# Antibody substitutions against a β-strand surface of an Alistipes protein

The antibody Fv covers a surface built mostly from β-strands, where exposed tyrosines, tryptophans and aliphatic side chains lie among serines and charged residues. This surface belongs to the large polyvalent protein associated domain-containing protein from Alistipes, of which the sequence below may be a single domain.

Target: MMYSVSTELYEEVVTRLAEAIGGGSYFSGSLTFDREGIECRLTASVIVYRRRESYPEGDRDAIADLVPVWWEFHTTGPEGEMLNDFTFSEVRALF

Starting Fv: VH: EVQLVQSGAEVKKPGESLKISCKGSGYTFTDYLIGWVRQMPGKGLEWMGIIVFSNLGTRYSPSFQGQVTISADKSITTAYLQWSSLKASDTAMYYCARADIGLNLKYDHWGQGTLVTVSS VL: DIVMTQTPLSSPVTLGQPASISCRSSQSIEYIDGINFFYWLQQRPGQPPRLLIYEASKRESGVPDRFSGSGAGTDFTLKISRVEAEDVGVYYCMQFYDQLFTFGGGTKVEIK

All structures and binding outcomes here come from computation, not from experiment. Numbering is sequential along each chain and follows no antibody scheme. Binder residues are marked VH or VL.

At the start, CDR-H2 lies against target Ser28, Ser45 and Trp70, while CDR-H3 reaches target Tyr26, Ile47, Tyr49 and Val69. CDR-L1 covers the region around target Tyr49, Arg51 and Val67, and CDR-L3 extends to target Trp70 and Trp71.

## Design 1: VH Ile101→Leu

With VH Ile101→Leu, the design ranks worse than the start. The isoleucine, in CDR-H3, rests against target Tyr26, whereas the leucine variant cannot be placed reliably. The two side chains are the same size, so the position of the branch may matter.

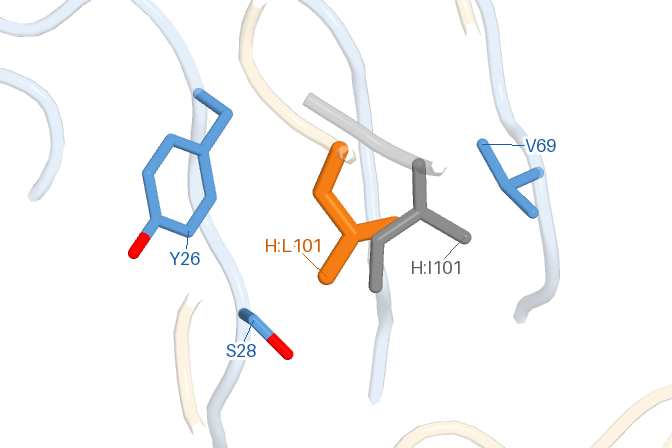
VH Ile101→Leu near target Tyr26, Ser28 and Val69, with the old side chain gray, the new one orange and target residues blue. Dashes in these pictures mark polar contacts in a single prediction; the discussion ignores those that don't recur across predictions.

## Design 2: VH Arg59→Phe and VL Ile32→Tyr

Combining VH Arg59→Phe with VL Ile32→Tyr sharply reduces predicted binding. Beforehand, VH Arg59 only grazes target Trp70, while VL Ile32 fits against target Ala64 and Asp65 and hydrogen-bonds to the latter through its backbone. Either new ring could be hard to accommodate, but there is no dependable model of the complex to say which.

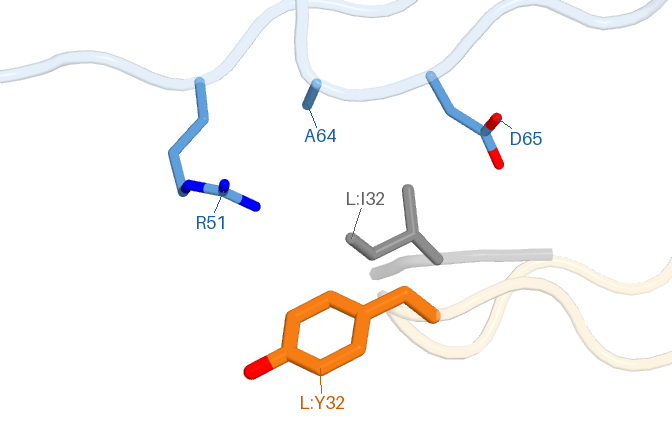
VL Ile32→Tyr, laid onto the earlier pose, beside target Arg51, Ala64 and Asp65.

## Design 3: VH Ile101→Pro and VL Phe96→Lys

The design carrying VH Ile101→Pro and VL Phe96→Lys is expected to be a weaker binder than the start. The original side chains touch target Tyr26 and Val67, respectively, and the variant's placement is uncertain. Proline may restrict CDR-H3, and lysine would bring a charge to a nonpolar contact.

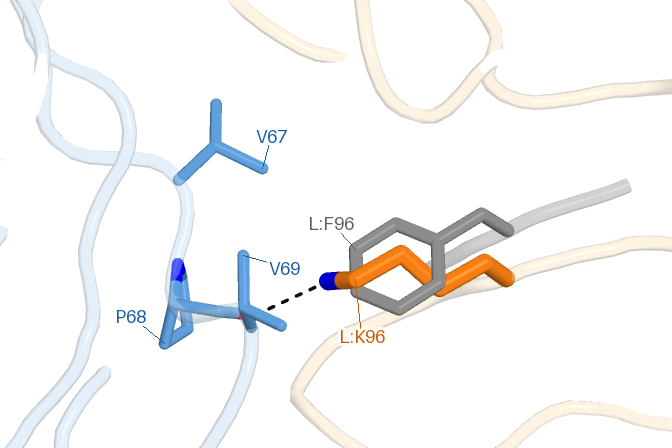
VL Phe96→Lys with target Val67, Pro68 and Val69.

## Design 4: VH Gly102→Lys

Computed binding goes up with VH Gly102→Lys, making this the best design so far. The glycine hardly reaches target Ser25 and Tyr26, but the lysine lies against Tyr26. Its long aliphatic stem and terminal charge both suit an aromatic ring, which plausibly explains some of the gain.

Contacts also shift elsewhere. VH Val52 meets target Trp70, VH Asn104 hydrogen-bonds to target Tyr49, and VL Tyr97 does the same to target Arg92. Meanwhile, VH Leu105 leaves target Ile47 and VL Phe96 leaves target Val67. The lysine is carried forward.

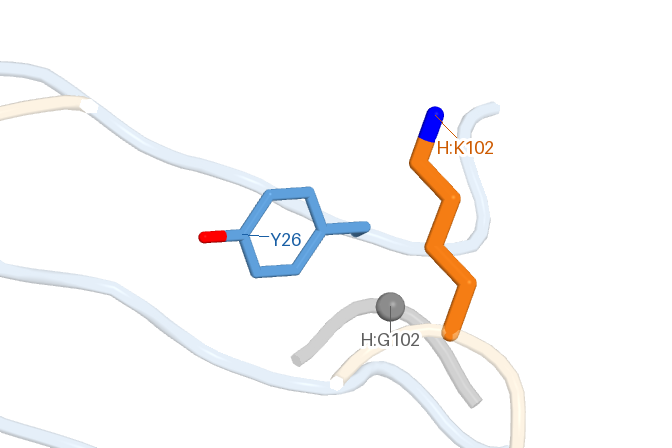
VH Gly102→Lys beside target Tyr26.

## Design 5: VH Asp100→His and VH Lys102→Gly

Pairing VH Asp100→His with the reversion VH Lys102→Gly ranks worse than design 4. The histidine gains a contact with target Tyr26 that the aspartate lacks, and VH Asp31 hydrogen-bonds to the same tyrosine, but the restored glycine only brushes it. Among other losses, VH Val52 leaves target Trp70. The new contacts apparently cannot replace the lysine, although the histidine may carry its own cost.

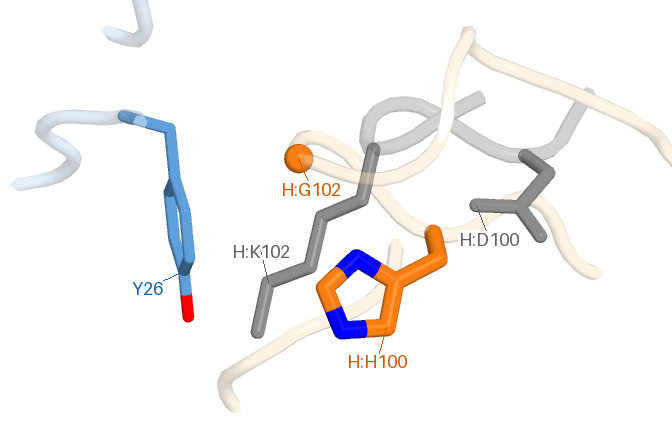
VH Asp100→His and VH Lys102→Gly around target Tyr26.

## Design 6: VH Thr28→Asn

Predicted binding is essentially unchanged by VH Thr28→Asn. Neither residue makes a lasting target contact from this CDR-H1 position, so exchanging one small polar side chain for another would be expected to do little. The substitution is not kept.

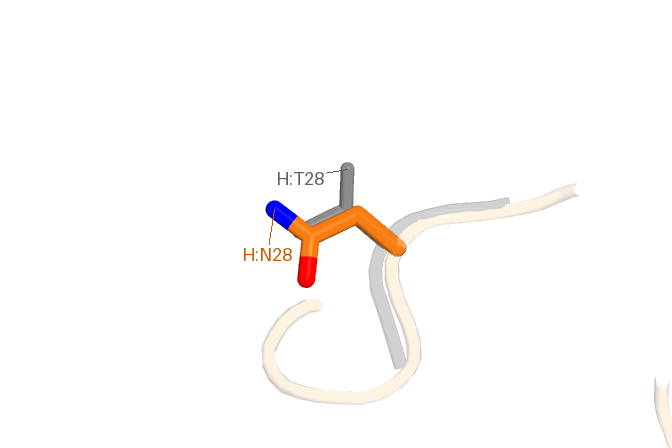
VH Thr28→Asn, with no target residue near enough to draw.

## Design 7: VH Ile101→Leu

Added to design 4, VH Ile101→Leu lowers computed binding. Isoleucine bridges target Tyr26 and Ile47, while leucine keeps Tyr26 but trades Ile47 for Val69. VH Leu105 picks up target Ile47, apparently without compensating. Hydrogen bonds also rearrange in CDR-L3, where VL Tyr97 loses target Arg92, so the cost may not be purely local.

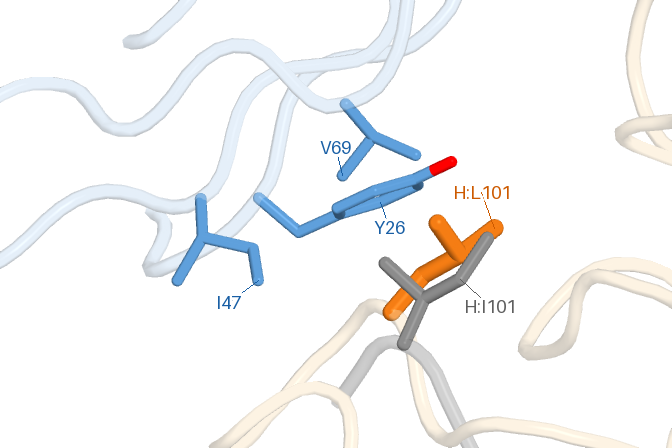
VH Ile101→Leu among target Tyr26, Ile47 and Val69.

## Design 8: VH Arg59→Asn and VL Tyr97→Pro

Together, VH Arg59→Asn and VL Tyr97→Pro rank far worse than design 4. There, the arginine hydrogen-bonds to the backbone of target Trp71 and the tyrosine to target Arg92. No trustworthy binding mode emerges for the variant. Asparagine may be too short for the first bond, while proline lacks a hydroxyl and could distort CDR-L3.

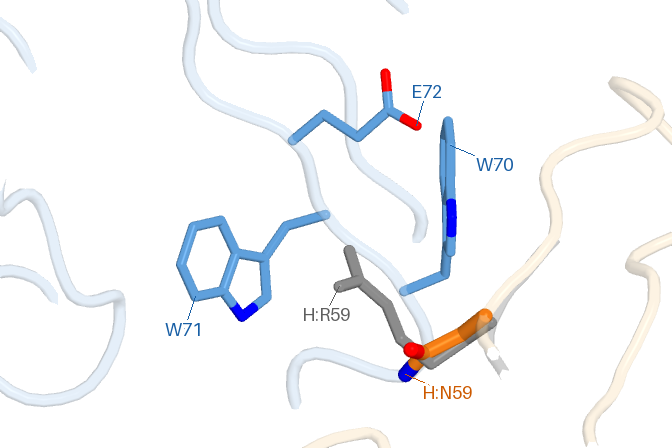
VH Arg59→Asn near target Trp70, Trp71 and Glu72.

## Design 9: VH Asp31→Val and VH Asn55→Ile

Predicted binding is improved by VH Asp31→Val with VH Asn55→Ile, and both pass into the best design so far. In CDR-H2, VH Asn55 hydrogen-bonds to target Ser45 and touches target Trp70. Isoleucine gives up the bond but nestles against target Thr43 and Trp70, whose methyl group and indole ring may favor a nonpolar neighbor.

In CDR-H1, the valine just skims target Tyr26, where the aspartate has no persistent contact. The gain comes despite lost CDR-L3 hydrogen bonds to target Pro68, Trp71 and Arg92, and neither substitution can be credited alone.

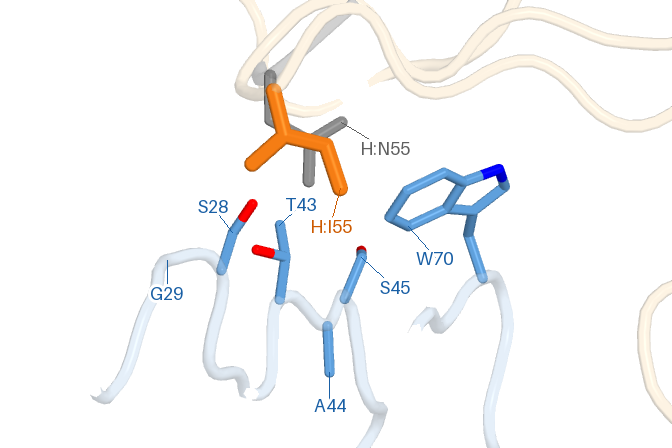
VH Asn55→Ile amid target residues including Thr43, Ser45 and Trp70.

## Design 10: VL Ile32→Asn and VL Gln99→Tyr

A much weaker binder than design 9 is expected from VL Ile32→Asn plus VL Gln99→Tyr. The isoleucine sits among target Tyr49, Arg51, Ala64 and Asp65. The glutamine lies along target Trp70 and Trp71, hydrogen-bonding to the latter's backbone. The variant has no convincing placement, so lost nonpolar packing in CDR-L1 and crowding in CDR-L3 remain only possible causes.

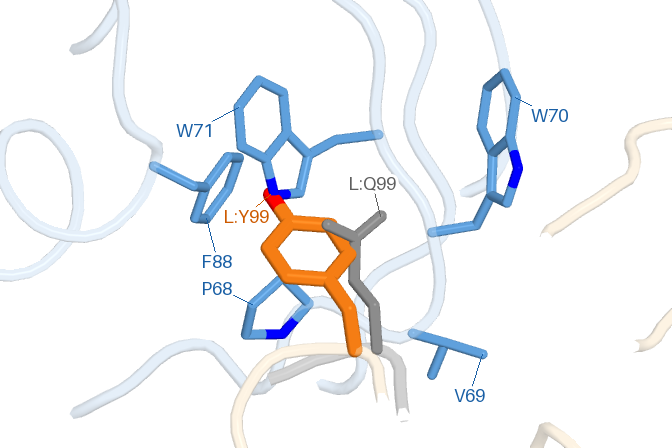
VL Gln99→Tyr, superimposed on the earlier pose, with target Pro68, Val69, Trp70, Trp71 and Phe88.

## Design 11: VL Ile29→Ser and VL Tyr31→Ile

With VL Ile29→Ser and VL Tyr31→Ile, the Fv ranks better than design 9 and becomes the best design so far. VL position 29 has no stable target contact before or after. At VL position 31, tyrosine spans target Val67 and Arg92, whereas isoleucine contacts Val67 and Tyr49, a pairing well suited to a compact hydrophobic side chain.

Elsewhere, VH Arg59 gains a salt bridge to target Glu72 and VH Asn104 settles against target Tyr49, while VL Ile32 loses its backbone hydrogen bond to target Asp65. The serine could contribute by reshaping CDR-L1, so the gain belongs to the pair, and both are kept.

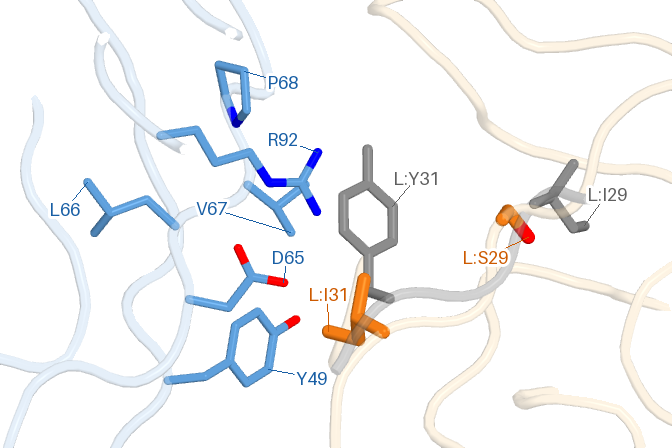
VL Ile29→Ser and VL Tyr31→Ile with target residues including Tyr49, Val67 and Arg92.

## Design 12: VH Ile101→Leu

On the background of design 11, VH Ile101→Leu reduces predicted binding. Again the side chain keeps target Tyr26 but moves from Ile47 to Val69, and VH Leu105 takes up target Ile47. This time CDR-L3 loses no bonds, which strengthens the inference that β-branched isoleucine simply fits this spot better.

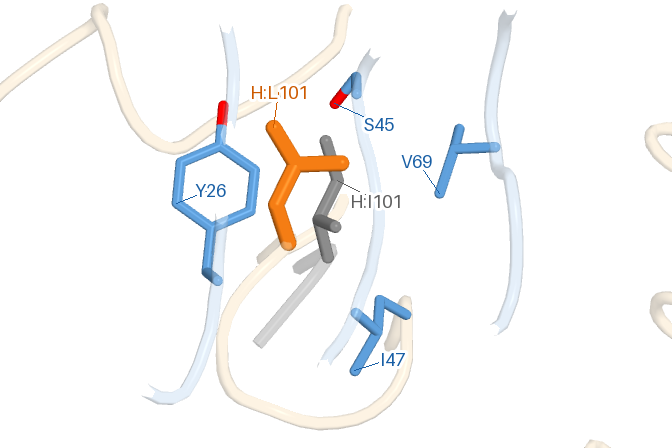
VH Ile101→Leu beside target Tyr26, Ser45, Ile47 and Val69.

## Design 13: VH Gly57→Glu

Computed binding drops steeply with VH Gly57→Glu. This CDR-H2 glycine makes only glancing contact with target Trp70, and the glutamate variant cannot be positioned with confidence. There may be no room for a side chain, the loop may need glycine's backbone freedom, or nearby target Glu72 may repel the added charge.

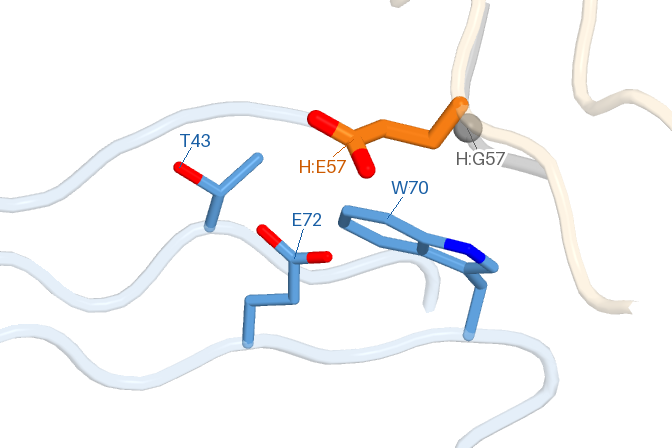
VH Gly57→Glu, overlaid on the earlier pose, near target Thr43, Trp70 and Glu72.

## Design 14: VH Thr28→Asn and VH Ile101→Leu

The combination of VH Thr28→Asn and VH Ile101→Leu ranks worse than design 11. VH position 28 stays clear of the target, and leucine again exchanges target Ile47 for Val69. VH Val31 and VH Leu105 gain packing, but VL Gln99 slips off target Trp70. Given designs 6 and 12, the leucine is the likely cause.

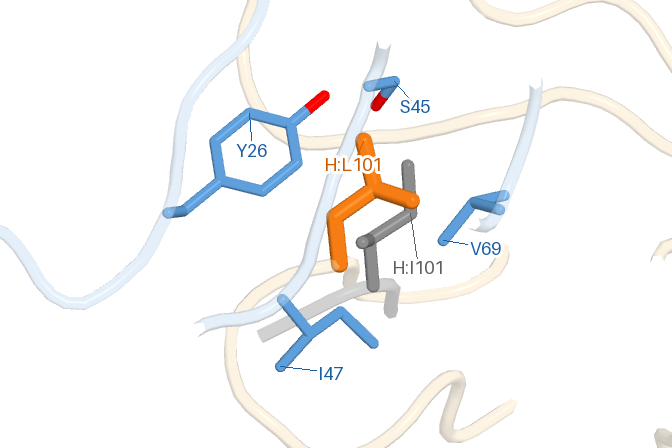
VH Ile101→Leu with target Tyr26, Ser45, Ile47 and Val69.

## Design 15: VH Thr28→Asn and VH Leu103→Thr

VH Thr28→Asn with VH Leu103→Thr leaves predicted binding about level with design 11, and neither is kept. Neither position holds a steady contact before or after, even though VH 103 is in CDR-H3. VH Val31 gains packing against target Tyr26 with no evident benefit.

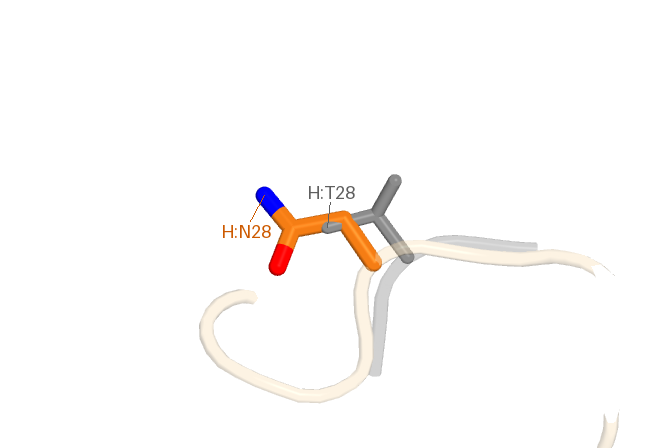
VH Thr28→Asn, too far from the target for any of its residues to be drawn.

## Design 16: VL Ile31→Tyr and VL Gln99→Met

The reversion VL Ile31→Tyr, joined by VL Gln99→Met, ranks far worse than design 11. The tyrosine returns to target Val67 and Arg92, giving up Tyr49. Methionine still lies along target Trp70 and Trp71 but has no amide for the hydrogen bond to the Trp71 backbone. VH Arg59 also loses its packing against target Trp70 and its salt bridge to target Glu72. These losses probably add up, though the two substitutions cannot be separated.

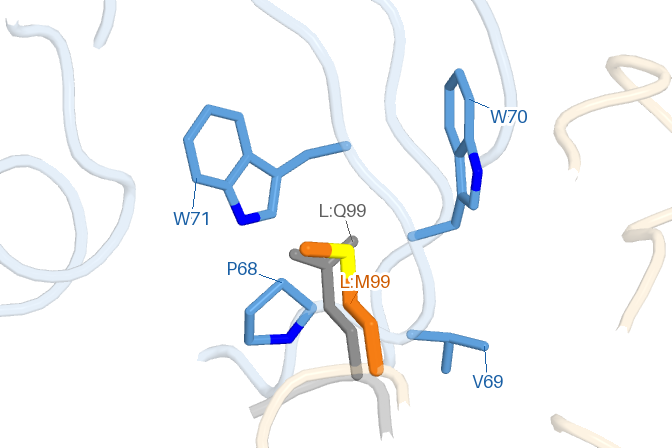
VL Gln99→Met beside target Pro68, Val69, Trp70 and Trp71.

## The final design

Design 11 is the best overall and ranks far better than the start, with a confidently predicted interface. It carries VH Asp31→Val, VH Asn55→Ile, VH Gly102→Lys, VL Ile29→Ser and VL Tyr31→Ile.

Final Fv: VH: EVQLVQSGAEVKKPGESLKISCKGSGYTFTVYLIGWVRQMPGKGLEWMGIIVFSILGTRYSPSFQGQVTISADKSITTAYLQWSSLKASDTAMYYCARADIKLNLKYDHWGQGTLVTVSS VL: DIVMTQTPLSSPVTLGQPASISCRSSQSSEIIDGINFFYWLQQRPGQPPRLLIYEASKRESGVPDRFSGSGAGTDFTLKISRVEAEDVGVYYCMQFYDQLFTFGGGTKVEIK

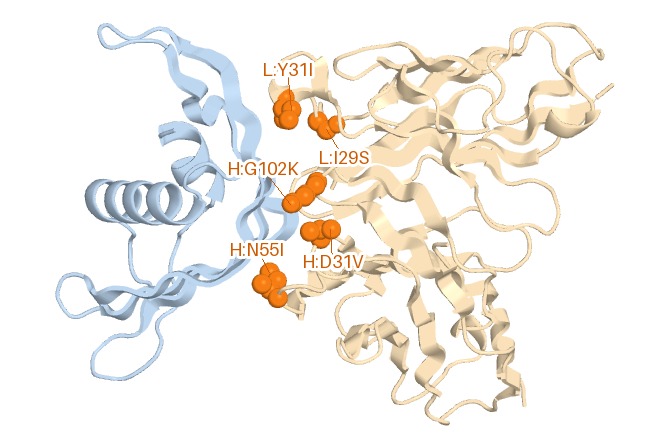
The final complex, with the target pale blue, the binder pale orange and side chains that differ from the start as orange spheres.

## What this target wants from a binder

The predictions favor close packing over the target's exposed aromatic and aliphatic residues. Target Tyr26 is best served by lysine at VH 102 and isoleucine at VH 101, which also reaches target Ile47. Isoleucines at VL 31, 32 and 35 gather around target Tyr49, and VL Phe37 covers target Ile47 and Val67. VH Ile55 meets target Thr43 and Trp70, though the support for it, as for VL Ile31, comes from paired substitutions.

The favored model also holds polar anchors. VL Gln99 and VH Arg59 hydrogen-bond to the backbone of target Trp71, VH Ser54 to target Tyr26 and Ser28, and VH Asn104 to target Tyr49. Salt bridges join VH Arg59 to target Glu72 and VL Asp33 to target Arg51.

The predictions argue most directly against leucine at VH 101 and glutamate in place of VH Gly57. Replacing VH Arg59, VL Ile32 or VL Gln99 also looks risky, although each is only tested alongside another change. The substitutions tried at VH 28 and VH 103 appear tolerated but add nothing to predicted binding.